Changes to a nanobody against a bacterial Nudix hydrolase domain-containing protein

Our target was a bacterial Nudix hydrolase domain-containing protein: MSFCYKYPRPAVTVDALVFSTDKKVLLIKRKNPPFEGLWALPGGFLNIDETLESAVARELFEETGIKNIDLKQFKTFGDINRDPRHRTLTVTFIGIINNSNDYLPTANDDASESNWFDFEDLPNLAFDHSKIIMEAILKIRI

Our starting nanobody, numbered sequentially along the chain, was: DVQLQASGGGSVQAGGSLRLSCVASQNISSDYVMGWYRQVPGSQRERVALILDDRTDYAGSVEGRFTISRDNAKNSIYLQMNNLKPEDSAVYYCRAQLVFVYWGQGTQVTVSS

Predicted complex (target, then binder):
Amino acid sequence: MSFCYKYPRPAVTVDALVFSTDKKVLLIKRKNPPFEGLWALPGGFLNIDETLESAVARELFEETGIKNIDLKQFKTFGDINRDPRHRTLTVTFIGIINNSNDYLPTANDDASESNWFDFEDLPNLAFDHSKIIMEAILKIRI
Amino acid sequence: DVQLQASGGGSVQAGGSLRLSCVASQNISSDYVMGWYRQVPGSQRERVALILDDRTDYAGSVEGRFTISRDNAKNSIYLQMNNLKPEDSAVYYCRAQLVFVYWGQGTQVTVSS
């Protein structure tokens, strides 16, 4: 089903930046294009009837099985070409947990794999997620 | 596909200076996370300096002595290394990432006392 608008509108996604105090970031491996097989932040499109906070918690749980993390809004990223599909803004949220070994992520339908990655050894990353991760690391100085 | 060419390494006495250069084979946007890493044999690579747009970060061991800079018109980053110490001796690698991670081949820095 398509929707017609008088003015063009960007899509909105949310992304979860879950860092650990042992200096790792939680990533998921994408199952589908674009960037199939690359790593990305847990996240997805905002449903029309949910808050940003509900959306990011839902996406984090669906993709990694992780829940009950305090997620706080960090920054909106809206560079024109950040998403090859269409004009997309993402609202990012930060959560910090203690030891990454205490949280064993479980992949789901939208991700083939989830895991923790060392800040100093990041993999190939979808979209502008390397920029997003680095901006957060520089700001919060973990 | 991005190719990175690092240069400027060499031998210098303690207290000396060197300037490393890293040139990318194509235009790189300010969205790329660029940086310098170093490695001594038998150790993991360690981050030395990062630059994203005009924001920089340094490892504590080099802060105040090294300066990373970026010239987008020349598709290059630089590392000005002042007051060099023997413990700065390593192979220095440049790194670039937006989606894919790209590494340069490395340039040797040797600081003698």

The structures and binding effects all came from a model, and experiments might tell a different story.

Mutant 1. The binder received glutamate in place of Asp57 in CDR2 and proline in place of Phe100 in CDR3, and was predicted to bind far worse than the start, our incumbent. Asp57 had touched target Leu138 and formed a salt bridge with Arg141, while Phe100 had rested against target Leu38 and Asn124. The mutant could not be placed reliably. Proline removed a flat aromatic surface and may have distorted the loop, but either change could have been responsible.

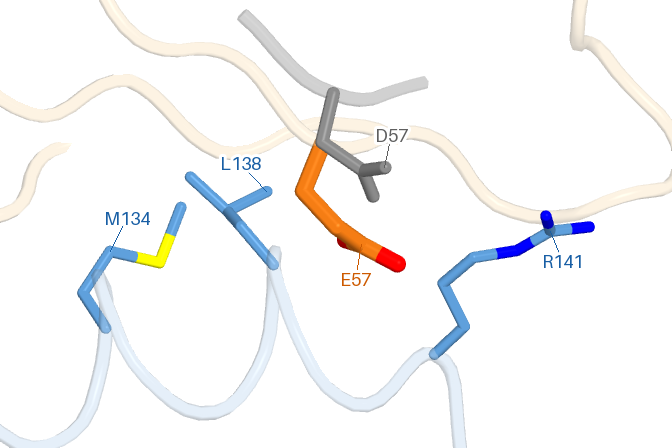
Glutamate in place of Asp57 near target Met134, Leu138 and Arg141, with the old side chain gray, the new one orange and target residues blue. The close-ups each come from a single predicted structure, whose polar contacts are dashed; the description keeps to bonds found in a majority of the models.

Mutant 2. With histidine in place of Arg95 and valine in place of Leu98, both in CDR3, predicted affinity decreased sharply. Arg95 had only brushed target Leu122, and histidine found no lasting contact. Valine kept the backbone hydrogen bond to target Ser130 but lost leucine's packing against Asp128, perhaps because it was too short.

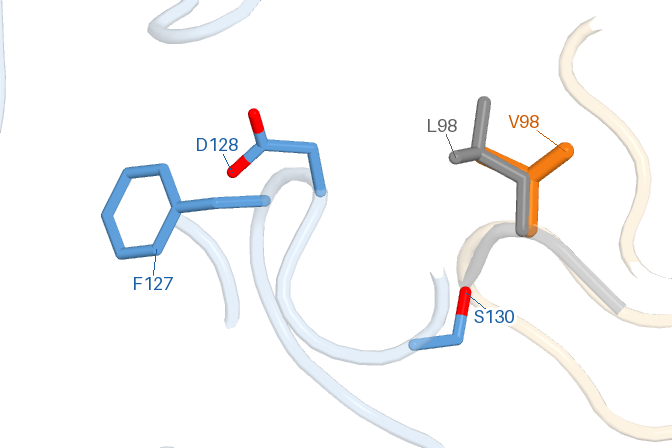
Valine in place of Leu98, beside target Phe127, Asp128 and Ser130.

Mutant 3. Glutamate in place of Asp57, paired with glycine in place of Arg95, was predicted to be very harmful. No dependable complex emerged to show what became of their contacts with target Leu138, Arg141 and Leu122. Glutamate preserved the charge but lengthened its reach, and glycine may have loosened the base of CDR3.

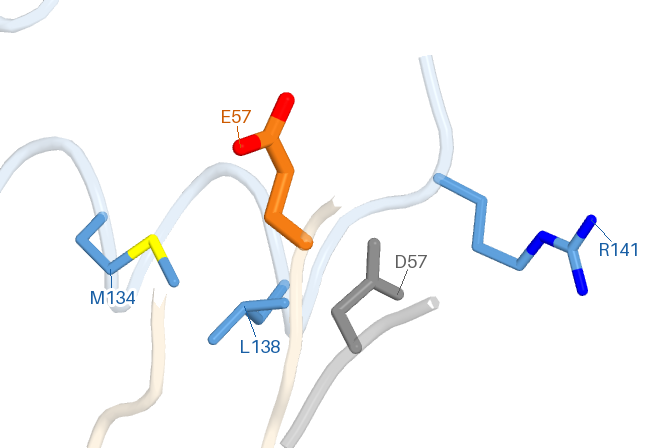
Glutamate in place of Asp57, with target Met134, Leu138 and Arg141.

Mutant 4. With phenylalanine in place of Leu98 and tyrosine in place of Phe100, the nanobody was predicted to bind better. Both CDR3 positions kept their target partners: Asp128 and Ser130 for position 98, Leu38 and Asn124 for position 100. Elsewhere, binder Arg95 gained a hydrogen bond to the backbone of target Leu122. The loop may have settled more snugly, though neither change could be credited alone. Both went forward in the new incumbent.

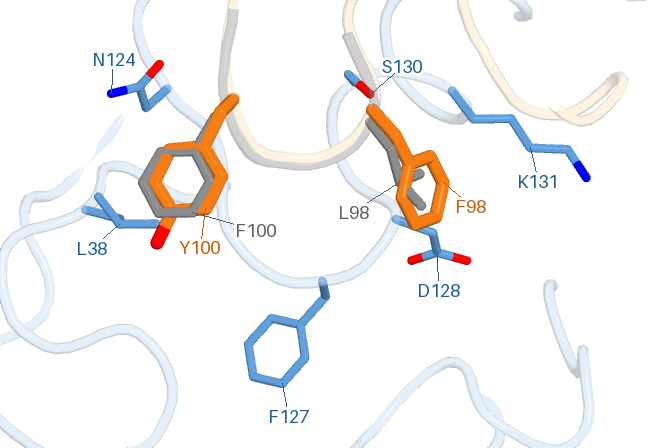
Phenylalanine in place of Leu98 and tyrosine in place of Phe100, among target Leu38, Asn124, Asp128 and Ser130.

Mutant 5. Serine in place of Asp31 in CDR1 and threonine in place of Val101 in CDR3 made the modelled interface deteriorate greatly. Asp31 had formed a salt bridge with target Lys131, which the small, neutral serine hardly reached. Position 101 lost its backbone hydrogen bond to target Asn124, and binder Arg95 lost its bond to target Leu122, so the damage may have involved both loops.

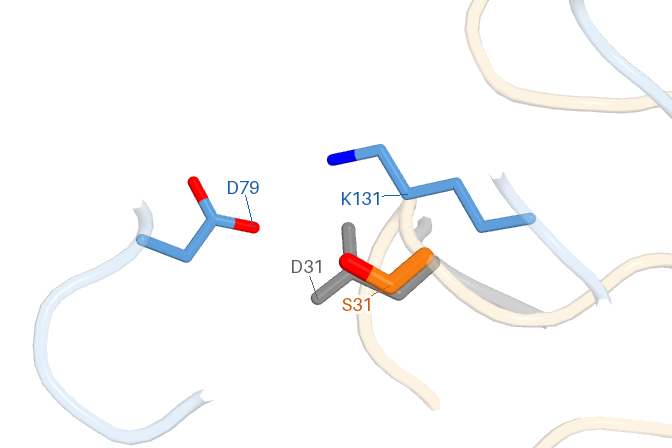
Serine in place of Asp31, near target Asp79 and Lys131.

Mutant 6. Asparagine in place of Asp31, with glutamine in place of Arg55 in CDR2, was predicted to be harmless, and the incumbent stayed. Asparagine still lay against target Lys131, with a hydrogen bond replacing the salt bridge. Position 55 only grazed target Glu135 and Leu138 before and after, so it probably had little to lose.

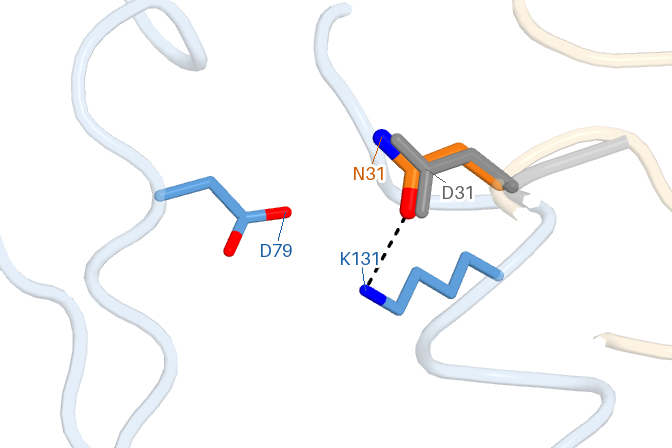
Asparagine in place of Asp31, near target Asp79 and Lys131.

Mutant 7. Given glutamine in place of Leu52 and glutamate in place of Asp57, both in CDR2, the binder was predicted to bind much more weakly. Leu52 had lain along a target helix at Lys131, Met134 and Glu135, with Asp57 against its Leu138. The new arrangement was too uncertain to read. A polar amide may have suited the greasy surface of Met134 poorly, although glutamate at 57 was also a suspect.

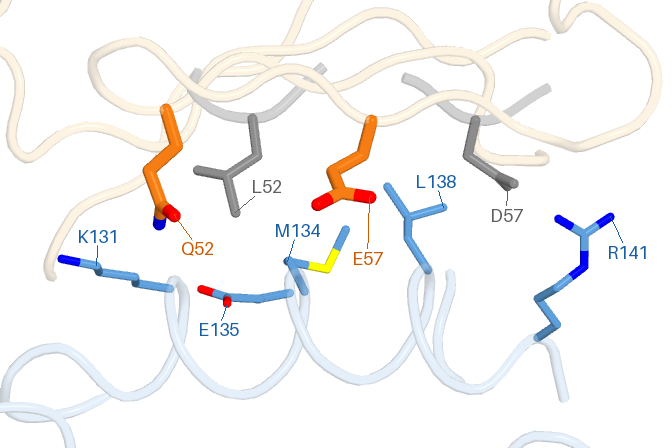
Glutamine in place of Leu52 and glutamate in place of Asp57, facing target Lys131, Met134, Glu135, Leu138 and Arg141.

Mutant 8. In CDR3, serine in place of Gln97 and tyrosine in place of Phe98 decreased predicted affinity steeply. Gln97 had hydrogen-bonded to the backbone of target Pro123 and leaned on Ser130, while Phe98 had met target Asp128 and Ser130. Serine may have fallen short, or tyrosine's hydroxyl may have lacked room, but without a trustworthy structure these remained guesses.

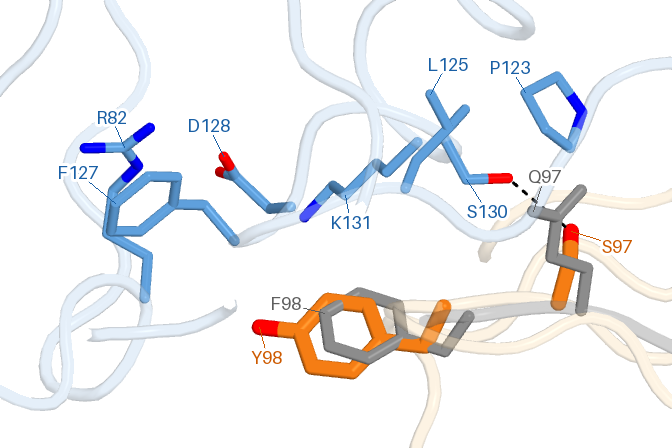
Serine in place of Gln97 and tyrosine in place of Phe98, around target Arg82, Pro123, Asp128 and Ser130.

Mutant 9. Threonine in place of Tyr100, on its own, was predicted to be harmful. It kept contact with target Asn124 but no longer reached Leu38, on a target strand, and the bond from binder Arg95 to target Leu122 disappeared. This suggested that a broad ring helped by spanning Leu38 and Asn124, as both phenylalanine and tyrosine had done.

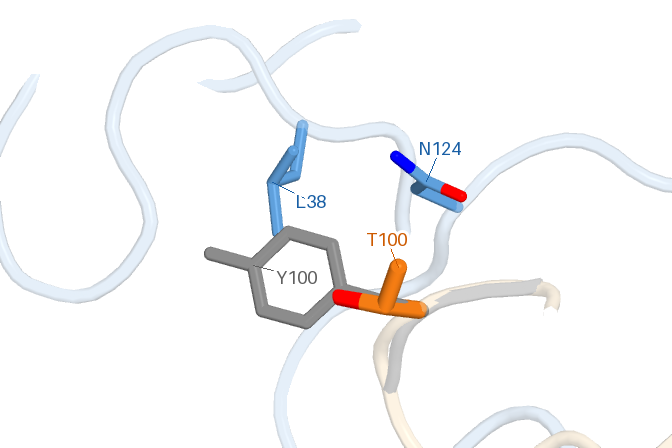
Threonine in place of Tyr100, beside target Leu38 and Asn124.

Mutant 10. Asparagine in place of Asp31, now alone, left predicted affinity about the same, and the incumbent kept aspartate. Again a hydrogen bond to target Lys131 replaced the salt bridge. Aspartate had also sat near the negative charge of target Asp79, so relief from that repulsion may have balanced the lost attraction.

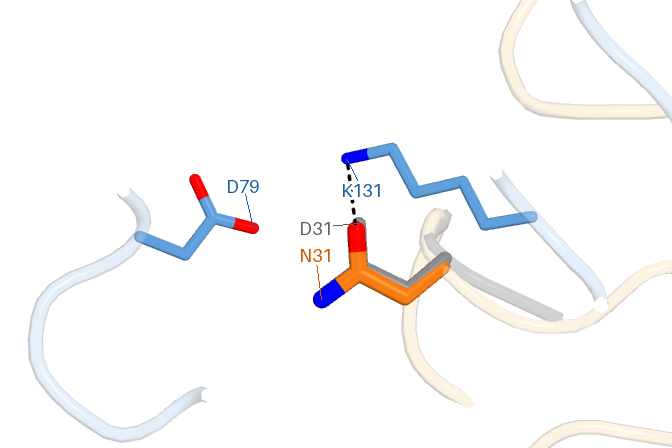
Asparagine in place of Asp31, with target Asp79 and Lys131.

Mutant 11. With glutamine in place of Asp53 in CDR2, the nanobody was predicted to bind about as well as the incumbent. Aspartate had made no regular contact, and glutamine merely skimmed target Lys131 and Glu135, as one might expect at the rim of an interface. Binder Phe98 picked up target Phe127 without evident benefit, and the change was not kept.

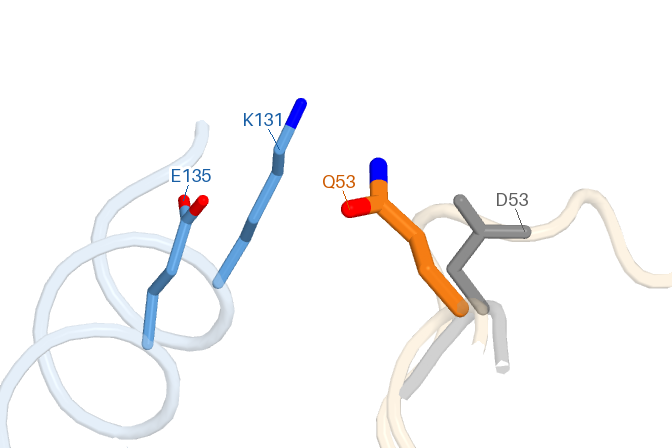
Glutamine in place of Asp53, near target Lys131 and Glu135.

Mutant 12. With methionine in place of Leu50 in CDR2, the modelled interface improved. Leucine had touched target Met134, whereas methionine reached both Met134 and Leu138, one helical turn apart. Its longer, flexible, nonpolar chain plausibly covered this patch better. In the binder's framework, Tyr37 gained a hydrogen bond to the backbone of target Glu120, while Arg47 lost its salt bridge to that residue. This mutant became the incumbent.

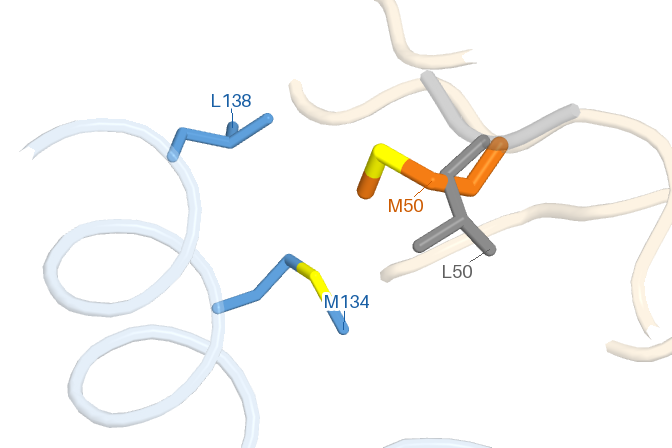
Methionine in place of Leu50, facing target Met134 and Leu138.

Mutant 13. Carrying alanine in place of Val33 in CDR1, the binder was predicted to bind more weakly. Alanine still touched target Met134, and binder Leu52 exchanged target Lys131 for Leu138. The contacts did not clearly explain the loss, although a smaller side chain may have filled the space less well.

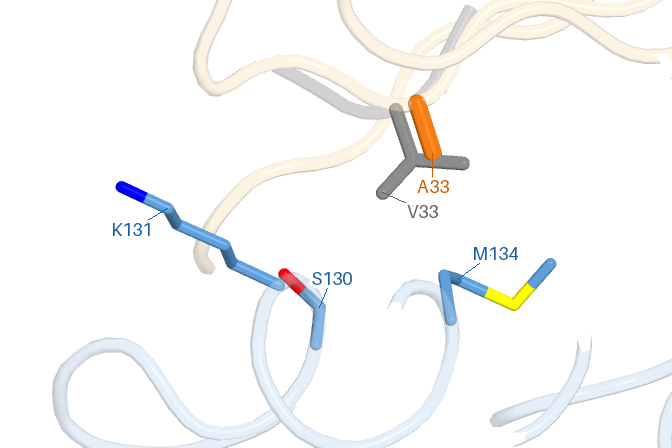
Alanine in place of Val33, beside target Ser130, Lys131 and Met134.

Mutant 14. Glutamate in place of Leu52 and serine in place of Phe98 were together predicted to be severely harmful. The model found no convincing way to seat this mutant. Leu52 had packed against target Met134 and Glu135, where a negative charge could have been unwelcome, and serine removed the ring that had covered target Asp128.

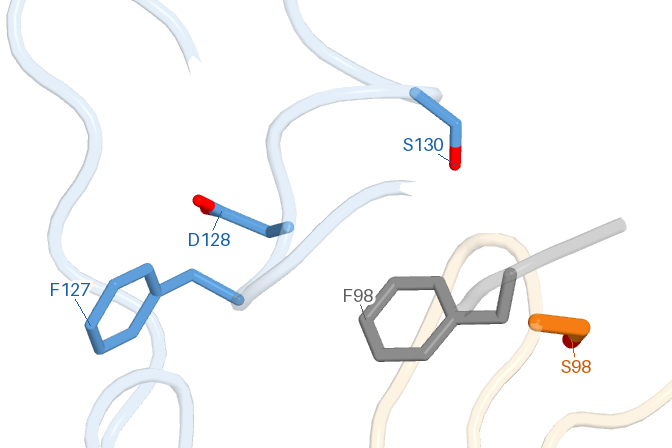
Serine in place of Phe98, with target Phe127, Asp128 and Ser130.

Mutant 15. With alanine in place of Asp31 and lysine in place of Tyr100, the nanobody was predicted to bind far worse. Alanine offered target Lys131 neither a charge nor a side-chain hydrogen bond. Lysine, like threonine earlier, kept target Asn124 but lost Leu38. Binder Tyr37 also lost its bond to target Glu120, and any of these losses could have contributed.

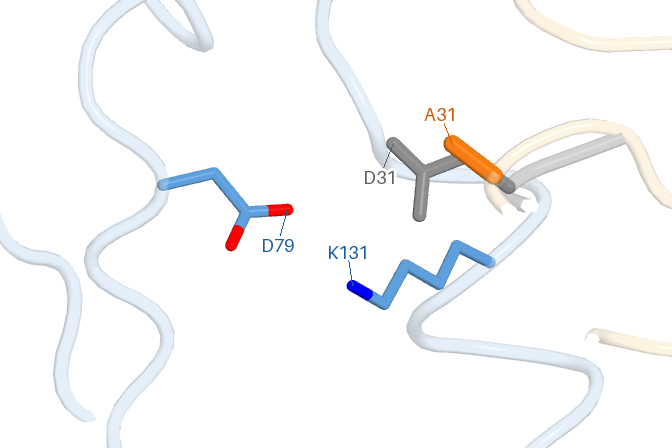
Alanine in place of Asp31, near target Asp79 and Lys131.

Mutant 16. In CDR1, isoleucine in place of Val33 and leucine in place of Met34 increased predicted affinity. Isoleucine kept target Met134 and added Ser130, though binder Leu52 let go of target Lys131, and binder Asp57 of target Leu138. Better filling at position 33 would fit the earlier alanine result. Position 34 had no steady target partner before or after, but could have acted from within the fold. Both changes entered the incumbent.

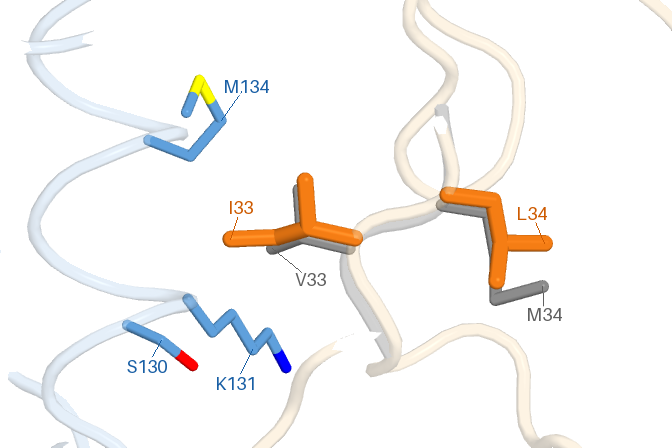
Isoleucine in place of Val33 and leucine in place of Met34, with target Ser130, Lys131 and Met134.

Mutant 17. With proline in place of Arg55 and arginine in place of Tyr100, the modelled interface deteriorated. In this incumbent Arg55 had hydrogen-bonded to the backbone of target Leu138, and proline retained only the packing there. Arginine at 100 touched target Asn124 but missed Leu38, again suggesting that length was no substitute for a ring. Binder Asp31 and Leu52 also lost packing against the target helix.

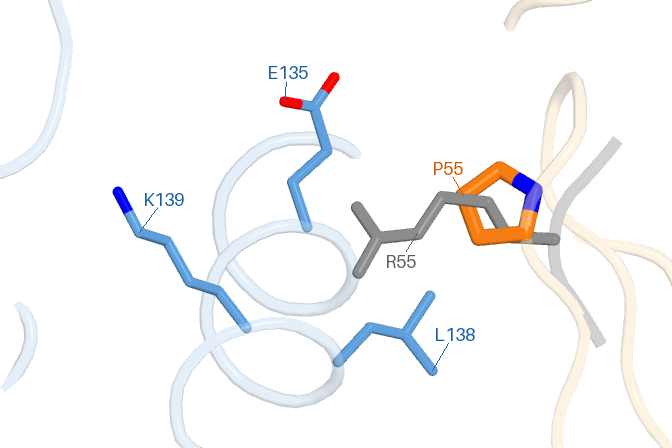
Proline in place of Arg55, near target Glu135, Leu138 and Lys139.

Mutant 18. Valine in place of Gln97 and glycine in place of Phe98 brought a large decrease in predicted affinity. The binder shifted on the target. Valine lay against target Ser130, Lys131 and Met134 without the hydrogen bond to Pro123, and glycine lost both the packing on target Asp128 and the bond to Ser130. Binder Ile33 slid along the helix, and Tyr37 lost its bond to target Glu120. The new packing apparently could not replace these anchors.

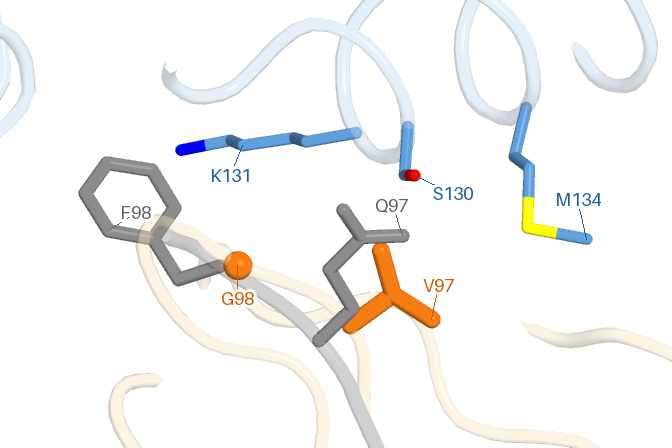
Valine in place of Gln97 and glycine in place of Phe98 near target Ser130, Lys131 and Met134, with the old binder overlaid on the new pose.

The best design overall was mutant 16, which carried Ile33, Leu34, Met50, Phe98 and Tyr100. Its interface was modelled with confidence, and it was predicted to bind far more tightly than the start.

Its sequence was: DVQLQASGGGSVQAGGSLRLSCVASQNISSDYILGWYRQVPGSQRERVAMILDDRTDYAGSVEGRFTISRDNAKNSIYLQMNNLKPEDSAVYYCRAQFVYVYWGQGTQVTVSS

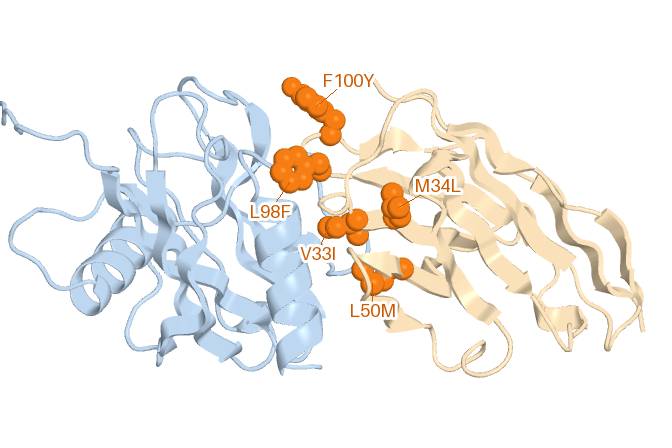
The whole final complex, with the target pale blue, the binder pale orange and the side chains that differ from the start as orange spheres.

So what did this target want? Along its helix, the predictions favored ample nonpolar side chains around Met134 and Leu138, supplied by binder Ile33, Met50 and Leu52. Beside that patch, they favored aspartate or asparagine at binder position 31 as a partner for target Lys131, while binder Asp57 paired with target Arg141.

In CDR3, they favored keeping Arg95, Gln97 and the backbone of Val99 and Val101 hydrogen-bonded to the target loop from Leu122 to Leu125. They also favored phenylalanine at 98 against target Asp128, together with an aromatic ring at 100 reaching target Leu38.

The clearest things to avoid were alanine at 33 and threonine at 100, each predicted to be harmful alone. Polar residues at 52, glutamate at 57, small residues at 31 or 98, and replacements for Arg95 or Gln97 also fared badly, but only in paired changes, so their individual costs remained uncertain.